# Walking the interface between a nanobody and a DUF7734 domain

The target is a DUF7734 domain-containing protein from bacteria, and the binder is a nanobody. Residue numbers simply count along each chain as shown.

Target sequence: MVEVLGRLEQYSRRFPQEVLVLEAQVGDQQEQVMIFKGISSLLLGATAFDPDVPVLPDAAVLVSLDRLRSPYTPQQPQYLAQGLTPDAVETLLTAAGC

Starting nanobody: QVQLVESGGGLVQAGGSLRLSCAASGRNIDILSMGWFRQAPGKERDIVAAINFPLGRTYYADSVKGRFTISRDNAKNTVYLQMNSLKPEDTAVYYCNAKALDDDTGSAIYSWGQGTQVTVSS

A model of the two together, with the target as the first chain:
């Protein structure tokens, strides 16, 4: 997970018009992470604001990725891609040179 | 740096309402998330509500669901907390918190407000 997250952060710096939403499985729990302009943020709970808490543990398993166009419009979200699998994420990152 | 200016606290009777505001300012920053935490005397600081600025997704503590509403104004870098049906157990100092991107450095900035007292009398 750590390598893939770092590559996604690099991607998001190169494509600042995109907001990435990552879903990961951590044990029995799901975590959602927003990646925007190279910054990863937890979307759920108090830990989203604690710099001492890692965004994701090493054991986290990538489930899916959404690509959205910034700015986000709640009434008409502009998905560039939705529900990308881990293999599709690898293809995206490789094609972007990340 | 990110400076947070809180307003809207005060004394209110049980069942009443208050609206908290928190404005973020700083040079060359993008707000990513803002939220409200509260701390009663002798207790830990607990999250109340949070909002993600680009996506508008919200989080609420169970104790406030259905009574409190968080909202944002991206143009003003401002978060609001509408607190309805207030109870004595909502009495606390309420702290605004923000996570921002410093566009000059590419780094995340985490900032806390000074706090505003909310007191709910029976």

The structures and outcomes below were computed by a structure prediction model, not measured, and real binding may differ.

## CDR1 beside the target's F49

Trial 1 made one substitution, S33L, in the binder's CDR1. For this variant, binding to the target was predicted to improve, and it became the current lead. In the starting design, S33 rested against the target's F49. L33 kept that contact and added A48. A likely reason is that leucine, larger and more hydrophobic than serine, covered more of this nonpolar surface.

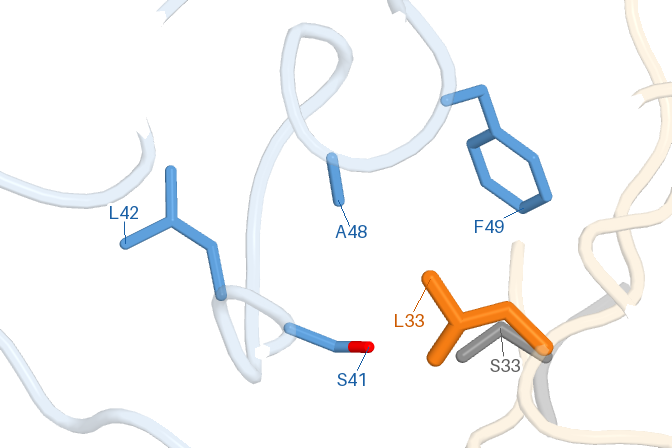
S33L, with the old side chain in gray, the new one in orange and target residues S41, L42, A48 and F49 in blue. Throughout, dashed lines are the polar contacts of just the one model drawn; some don't hold up in repeat predictions, and the text doesn't count them.

Trial 2 combined L33W in CDR1, T58Y in CDR2 and N97F in CDR3. In terms of predicted binding, the trio was a step backward from the current lead, and all three were dropped. W33 still met the target's F49 but exchanged A48 for L43. Y58 lost the faint touch that T58 had made on L44, while F97 stayed against F49, as N97 had. The binder's I47 even gained F49. Extra aromatic bulk may have fitted poorly here, but the trial cannot say which substitution did the harm.

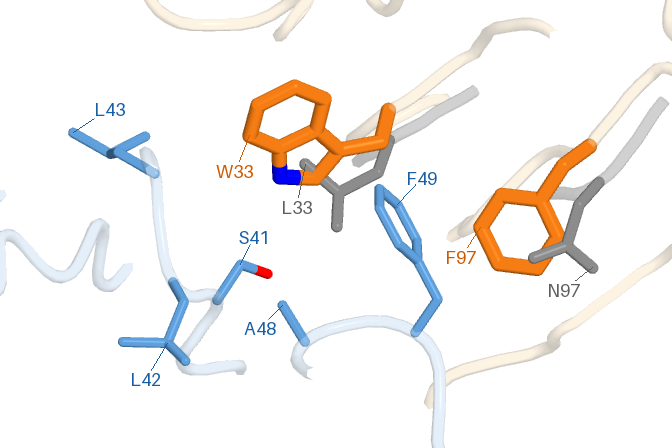
L33W and N97F beside target residues S41, L42, L43, A48 and F49.

Trial 3 tested G35E, also in CDR1. Should this substitution be made, recognition of the target was expected to deteriorate severely, so G35 stayed. In the current lead, G35 only grazed the target's F49. With E35, the model could no longer place the binder reliably, which leaves no contacts to compare. Glycine has no side chain, so a plausible inference is that a long, charged one was poorly tolerated so close to a hydrophobic surface.

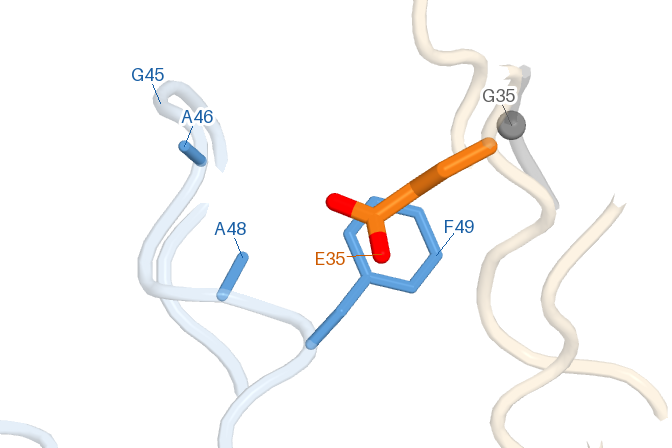
G35E, with the variant laid onto the earlier design's pose, near target residues G45, A46, A48 and F49.

## CDR3 near the target's I39

Trial 4 made the substitution S107T in CDR3. For this variant, predicted binding to the target persisted essentially unchanged, and the current lead was kept. S107 had brushed lightly against the target's I39, and T107 did the same. The two side chains are both small and carry a hydroxyl group, which probably explains why so little happened.

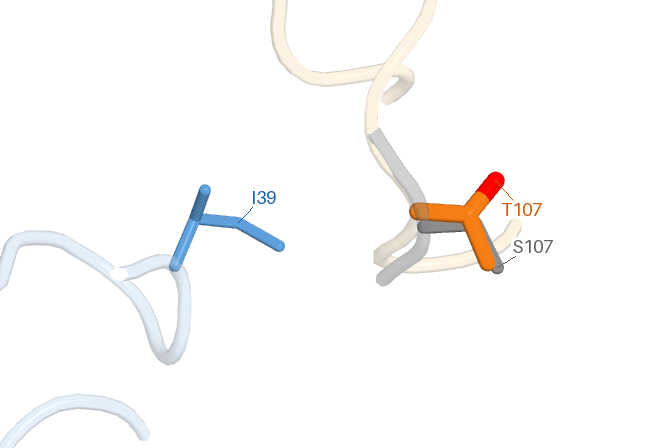
S107T beside target residue I39.

Trial 5 joined P54R in CDR2 to K99T and S107T in CDR3. In terms of predicted binding, this set was a long step backward from the current lead, and none of it was carried forward. Before the change, P54 lay against the target's M34 and F36, while K99 hydrogen-bonded to S41 and to the backbone of S40. Afterward the model gave no dependable placement for the binder. S107T had been neutral alone, so suspicion falls on P54R, K99T or both. Either is plausible: the first put a charge beside hydrophobic residues, and the second removed a long, charged side chain that had been hydrogen-bonding.

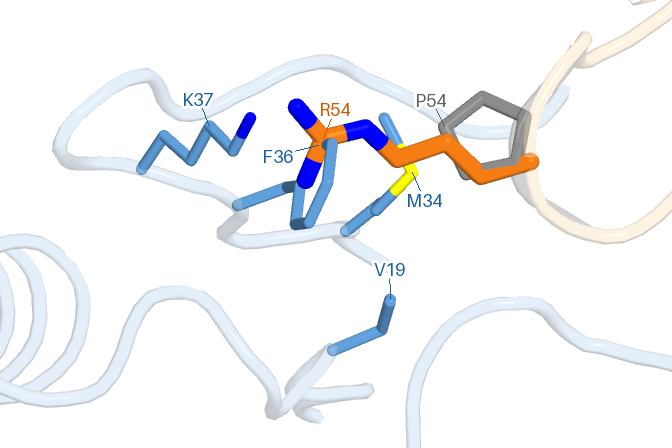
P54R, with the variant laid onto the earlier design's pose, near target residues V19, M34, F36 and K37.

Trial 6 made the substitution G106A, again in CDR3. Should it be made, recognition of the target was expected to continue much as before, so the current lead stood. G106 had touched the target's I39 only slightly, and so did A106. The neighboring A108 lost its own contact with I39, apparently at little cost. Adding a single methyl group is a small change, which fits the small effect.

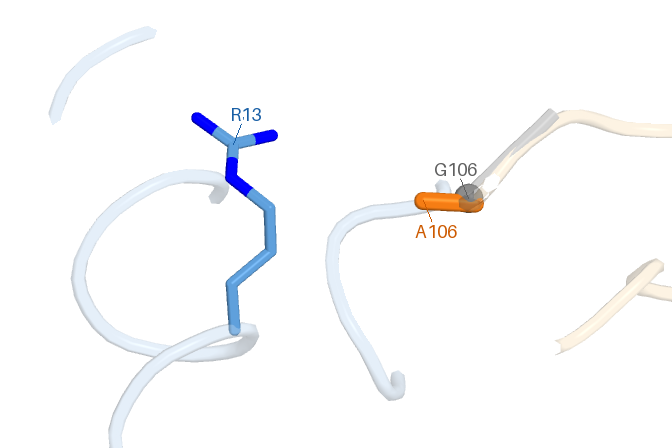
G106A, drawn with target residue R13.

## Position 55 in CDR2 and position 103 in CDR3

Trial 7 made the substitution L55Y in CDR2. For this variant, binding to the target was predicted to deteriorate sharply, and L55 was retained. In the current lead, L55 sat among the target's V19, V21, M34 and Y72. Y55 kept only V21 from that group, adding Q32 and a hydrogen bond to D66. The whole binder also shifted. L32 and L33 gained contacts with L43, and L33 reached L44, but D30 lost its salt bridge with K37, L32 lost I39 and N52 lost M34. Tyrosine's larger, more polar side chain probably suited this hydrophobic site less well, and its new hydrogen bond did not make up for the losses.

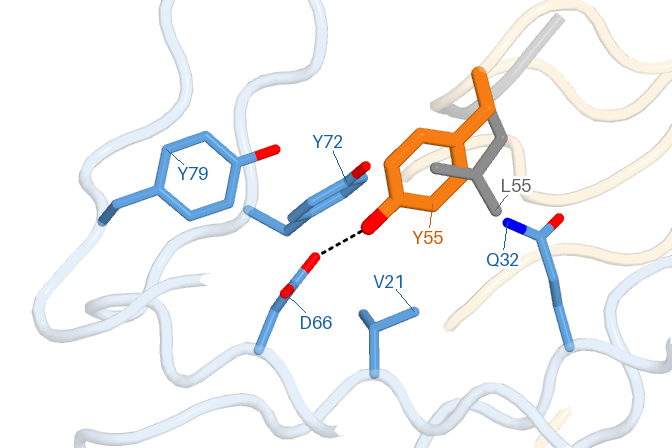
L55Y, with the old binder laid onto the new pose, near target residues V21, Q32, D66, Y72 and Y79.

Trial 8 made the substitution D103G in CDR3. In terms of predicted binding, it was neither a clear gain nor a clear loss relative to the current lead, which was kept. D103 had come only slightly into contact with the target's K37, and G103 had no lasting contact at all. Opposite charges could in principle attract here, but the contact was so slight that there was probably little to lose.

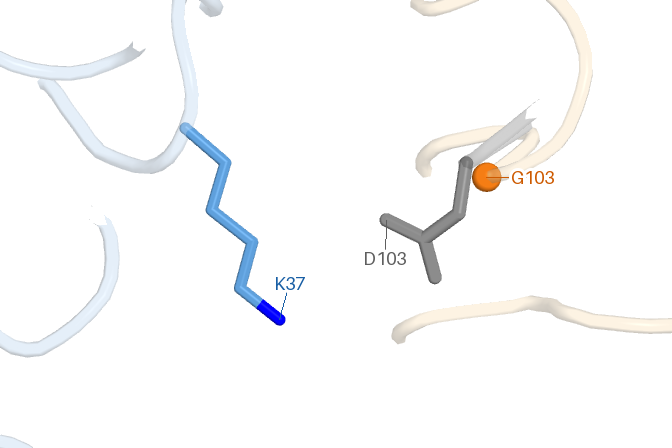
D103G beside target residue K37.

## Substitutions spread across the three loops

Trial 9 combined D30E in CDR1, L55I in CDR2 and N97R in CDR3. Should all three be made, recognition of the target was expected to improve, and together they entered the current lead. E30 preserved the salt bridge that D30 had formed with the target's K37. I55 kept V19 and gained L43, but gave up V21, M34 and Y72. R97 stayed against F49 and added a hydrogen bond to that residue's backbone. Elsewhere, the binder's R57 gained a hydrogen bond to Q32, and I47 gained contact with F49. The new polar contacts may have helped, though the trial does not show how much each substitution contributed.

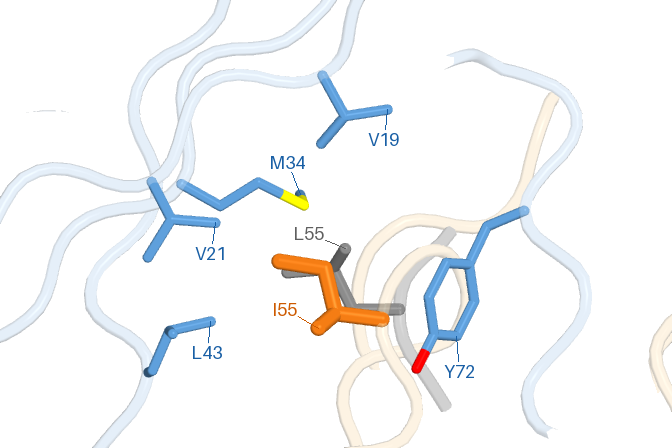
L55I among target residues V19, V21, M34, L43 and Y72.

Trial 10 combined L32F in CDR1 with S107D and Y110R in CDR3. For this variant, binding to the target was predicted to deteriorate greatly, and all three were rejected. F32 held on to the target's F36 and I39 but lost M34. D107 no longer grazed I39. R110 kept P51 but lost F49, which Y110 had also covered. Three hydrogen bonds vanished too: R57 to Q32, R97 to the backbone of F49, and K99 to S41. Replacing an aromatic residue with a charged one beside F49 may have contributed, but the three effects cannot be separated.

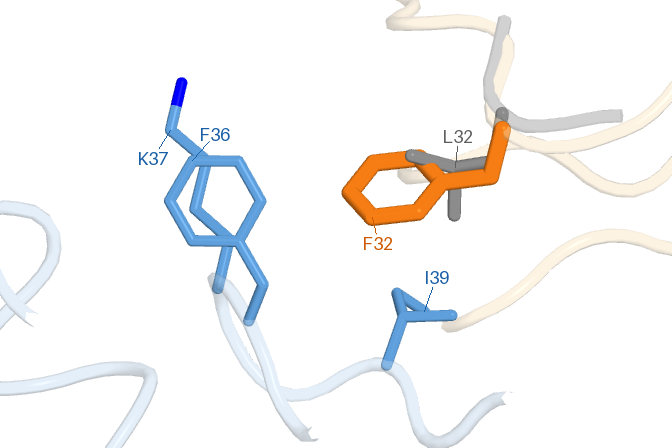
L32F, with the old binder laid onto the new pose, near target residues F36, K37 and I39.

Trial 11 made the substitution I55W in CDR2. In terms of predicted binding, it was a large step backward from the current lead, and I55 remained. I55 had rested on the target's V19 and L43. W55 kept L43 and met V21 and Q32, but lost V19. P54 gained Y72 and K99 gained F49, while N52 lost M34, A108 lost I39, and K99 lost its hydrogen bond to S41. Tryptophan is much larger than isoleucine, and its bulk may have disturbed these neighbors.

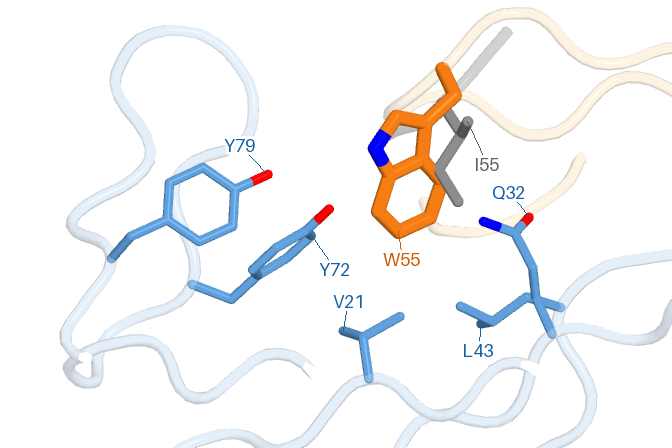
I55W, with the old binder laid onto the new pose, near target residues V21, Q32, L43, Y72 and Y79.

Trial 12 combined N52Q and Y59T in CDR2 with D103Q in CDR3. Should these be made, recognition of the target was expected to deteriorate, so none was kept. N52 had packed against the target's M34 and L43; Q52 instead hydrogen-bonded to the backbone of L43. T59 lost the contact Y59 had made with G45. Q103 was busier than D103: its backbone hydrogen-bonded to K37, and its side chain met P71 and Y72 and hydrogen-bonded to the backbone of Y72. L32, however, lost M34. The smaller T59 covered less of the target, which may have mattered, but the trial does not isolate it.

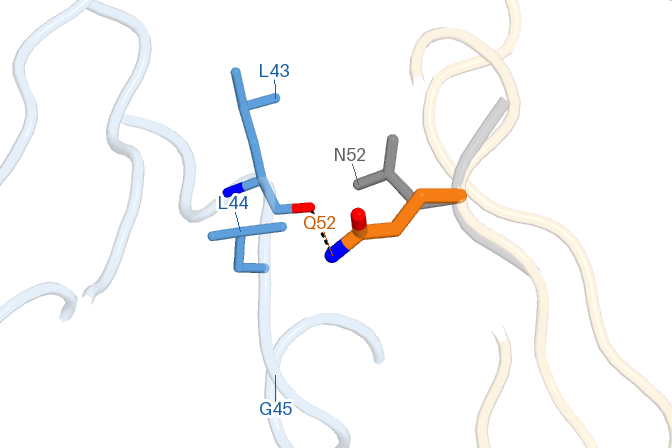
N52Q, with the old binder laid onto the new pose, near target residues L43, L44 and G45.

Trial 13 combined E30W and L33P in CDR1 with L101W in CDR3. For this variant, binding to the target was predicted to deteriorate badly, and the current lead was unchanged. W30 still lay against the target's K37, but without E30's salt bridge. P33 kept F49 and lost A48, while W101 kept I39 and lost K37. L32 and N52 both lost M34, and K99 lost its hydrogen bond to S41. Losing the negative charge opposite K37 is one plausible cause among several.

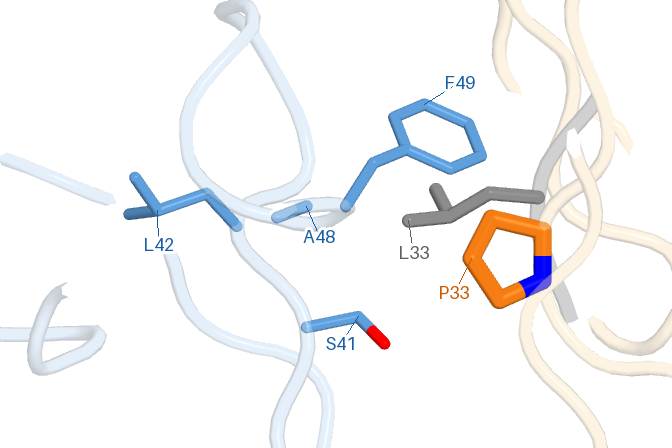
L33P near target residues S41, L42, A48 and F49.

## Positions 52 and 55 in CDR2

Trial 14 combined N52W and P54I in CDR2 with R97N in CDR3. In terms of predicted binding, the set was a step backward from the current lead, and all three were set aside. W52 made far broader contact than N52, covering the target's Q32, V33 and L42 as well as M34 and L43. I54 kept M34 but exchanged F36 for V19. N97 stayed against F49 without R97's hydrogen bond to its backbone. D103 gained a salt bridge with K37, and I47 lost F49. The lost hydrogen bond may have weighed against the set, though the gains and losses cannot be assigned to single substitutions here.

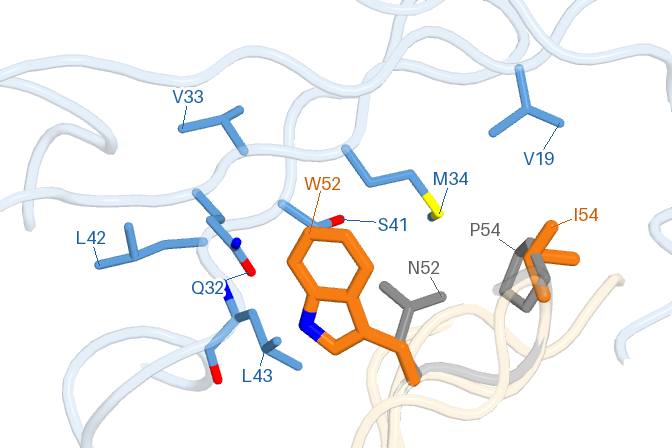
N52W and P54I near target residues V19, Q32, V33, M34, S41, L42 and L43.

Trial 15 tested N52W alone. Should it be made, recognition of the target was expected to improve, and W52 joined the current lead. It again lay across the target's Q32, V33, M34, L42 and L43, now with a hydrogen bond to the backbone of L42. F37 gained A46, I47 gained G45, and R57 gained a hydrogen bond to Y79, while L32 lost M34. Tryptophan's broad aromatic surface probably accounts for much of the gain. The result also suggests that the fault in the previous set lay with P54I, R97N or both.

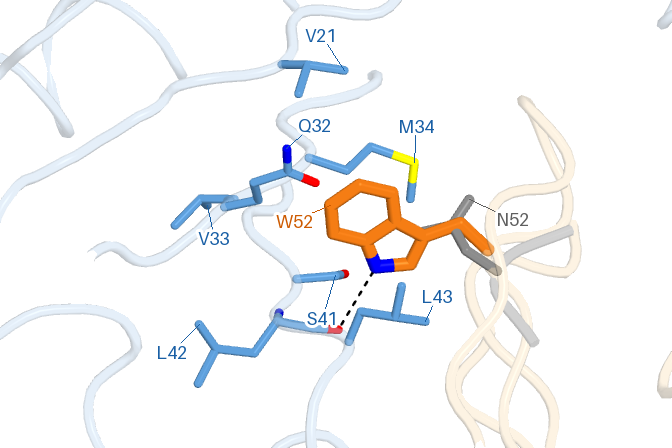
N52W near target residues V21, Q32, V33, M34, S41, L42 and L43.

Trial 16 returned to I55W, now with W52 next to it in the interface. For this variant, binding to the target was predicted to deteriorate sharply, and I55 stayed. I55 had touched the target's V19 and Y72. W55 kept Y72 and added V21, L43 and L68, but lost V19. W52 lost its hydrogen bond to the backbone of L42, and R57 lost the one to Y79. As before, tryptophan may simply have been too bulky for this position, even though it made more contacts of its own.

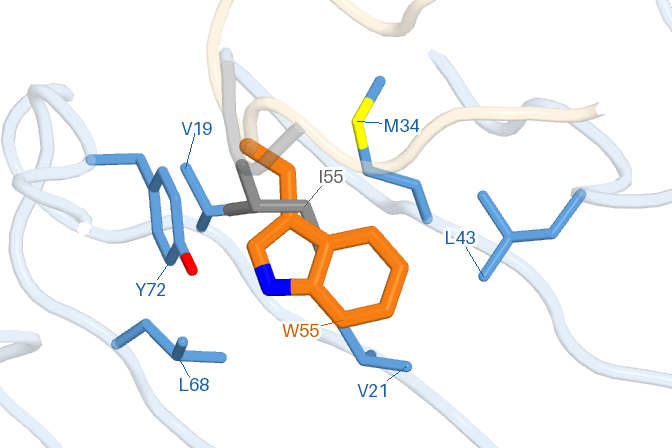
I55W near target residues V19, V21, M34, L43, L68 and Y72.

## CDR1 again, at positions 33 and 32

Trial 17 made the substitution L33I. In terms of predicted binding, it was a step backward from the current lead, and L33 was kept. I33 touched the same target residues as L33, A48 and F49, so its own contacts do not explain the result. Around it, W52 gained A48 but lost Q32 and V33, I55 gained M34, and I47 lost F49. Isoleucine is as hydrophobic as leucine but differently branched, so shape may be what mattered.

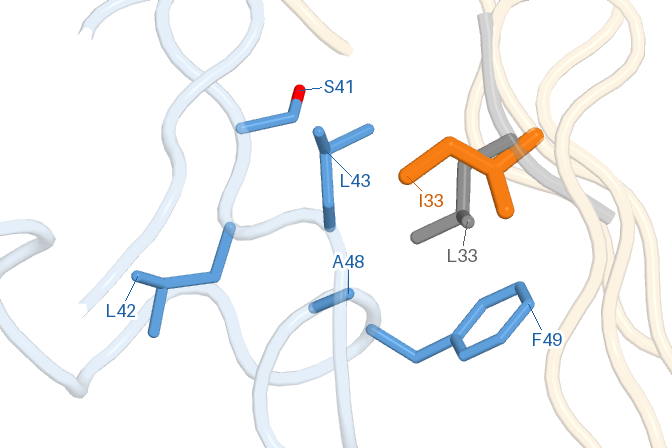
L33I near target residues S41, L42, L43, A48 and F49.

Trial 18 made the substitution L32D. Should it be made, recognition of the target was expected to deteriorate, so L32 stayed. L32 had rested on the target's F36 and I39; D32 gave up both for a hydrogen bond to S41. W52 gained A48 but lost Q32 and V33, P54 gained V19, I55 gained V21, and R57 lost its hydrogen bond to Y79. A charged side chain was probably a poor replacement for a hydrophobic one beside F36 and I39.

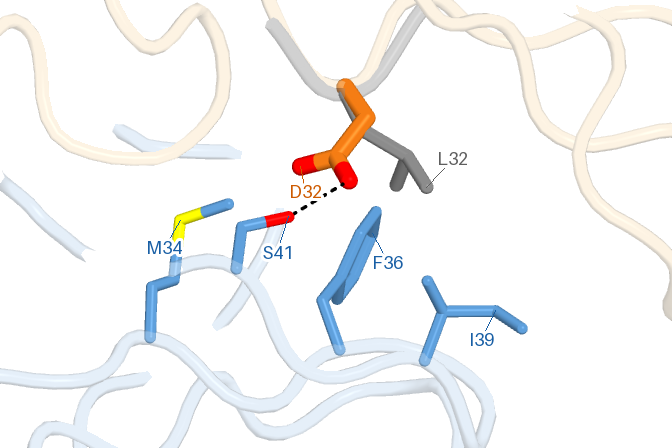
L32D near target residues M34, F36, I39 and S41.

## The final design and what this target wants

The overall best was the variant from trial 15, carrying D30E, S33L, N52W, L55I and N97R. Its binding was predicted to be far better than that of the starting design.

Final design: QVQLVESGGGLVQAGGSLRLSCAASGRNIEILLMGWFRQAPGKERDIVAAIWFPIGRTYYADSVKGRFTISRDNAKNTVYLQMNSLKPEDTAVYYCRAKALDDDTGSAIYSWGQGTQVTVSS

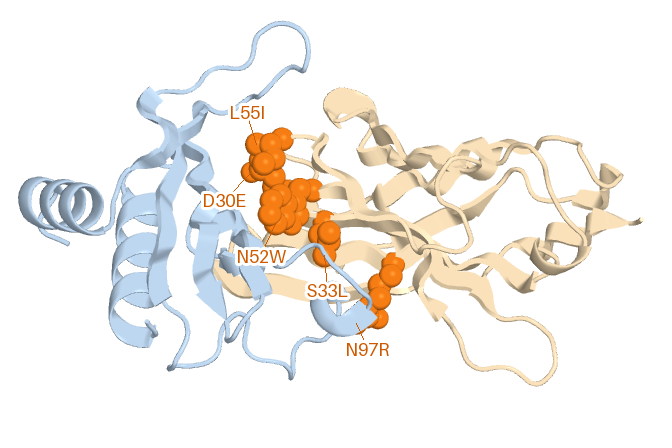
The whole final complex, with the target in pale blue, the binder in pale orange and the side chains that differ from the start as orange spheres.

The predictions favor a largely hydrophobic center with polar contacts around it. In CDR1, position 33 wants leucine against the target's A48 and F49: serine and isoleucine each did worse, and tryptophan and proline appeared only in losing sets. Position 32 also favors leucine, beside F36 and I39, and aspartate there was unfavorable. Position 35 is best left as glycine, at least in preference to glutamate.

In CDR2, position 52 rewards tryptophan's broad surface across Q32, V33, M34, L42 and L43. That preference does not extend to position 55, which wants a medium-sized aliphatic side chain near V19; tyrosine and tryptophan there were strongly unfavorable. Isoleucine arrived at 55 with two other substitutions, so its advantage over leucine is unproven. Proline at 54 and tyrosine at 59 are sensible to keep, although their replacements were tested only in combination.

At the polar positions, an acidic residue at 30 can pair with K37, arginine at 97 can hydrogen-bond to the backbone of F49, and lysine at 99 can hydrogen-bond to S41 and the backbone of S40. The evidence for each comes from combined substitutions, so these are reasonable preferences rather than isolated effects. The same caution applies to keeping leucine at 101, near K37 and I39, and tyrosine at 110, against F49 and P51.

Positions 103, 106 and 107 tolerated the small changes D103G, G106A and S107T, so they offer room to vary but little evident gain. Above all, the predictions advise against placing charge on the hydrophobic surface, or judging a substitution only by how many contacts its own side chain makes.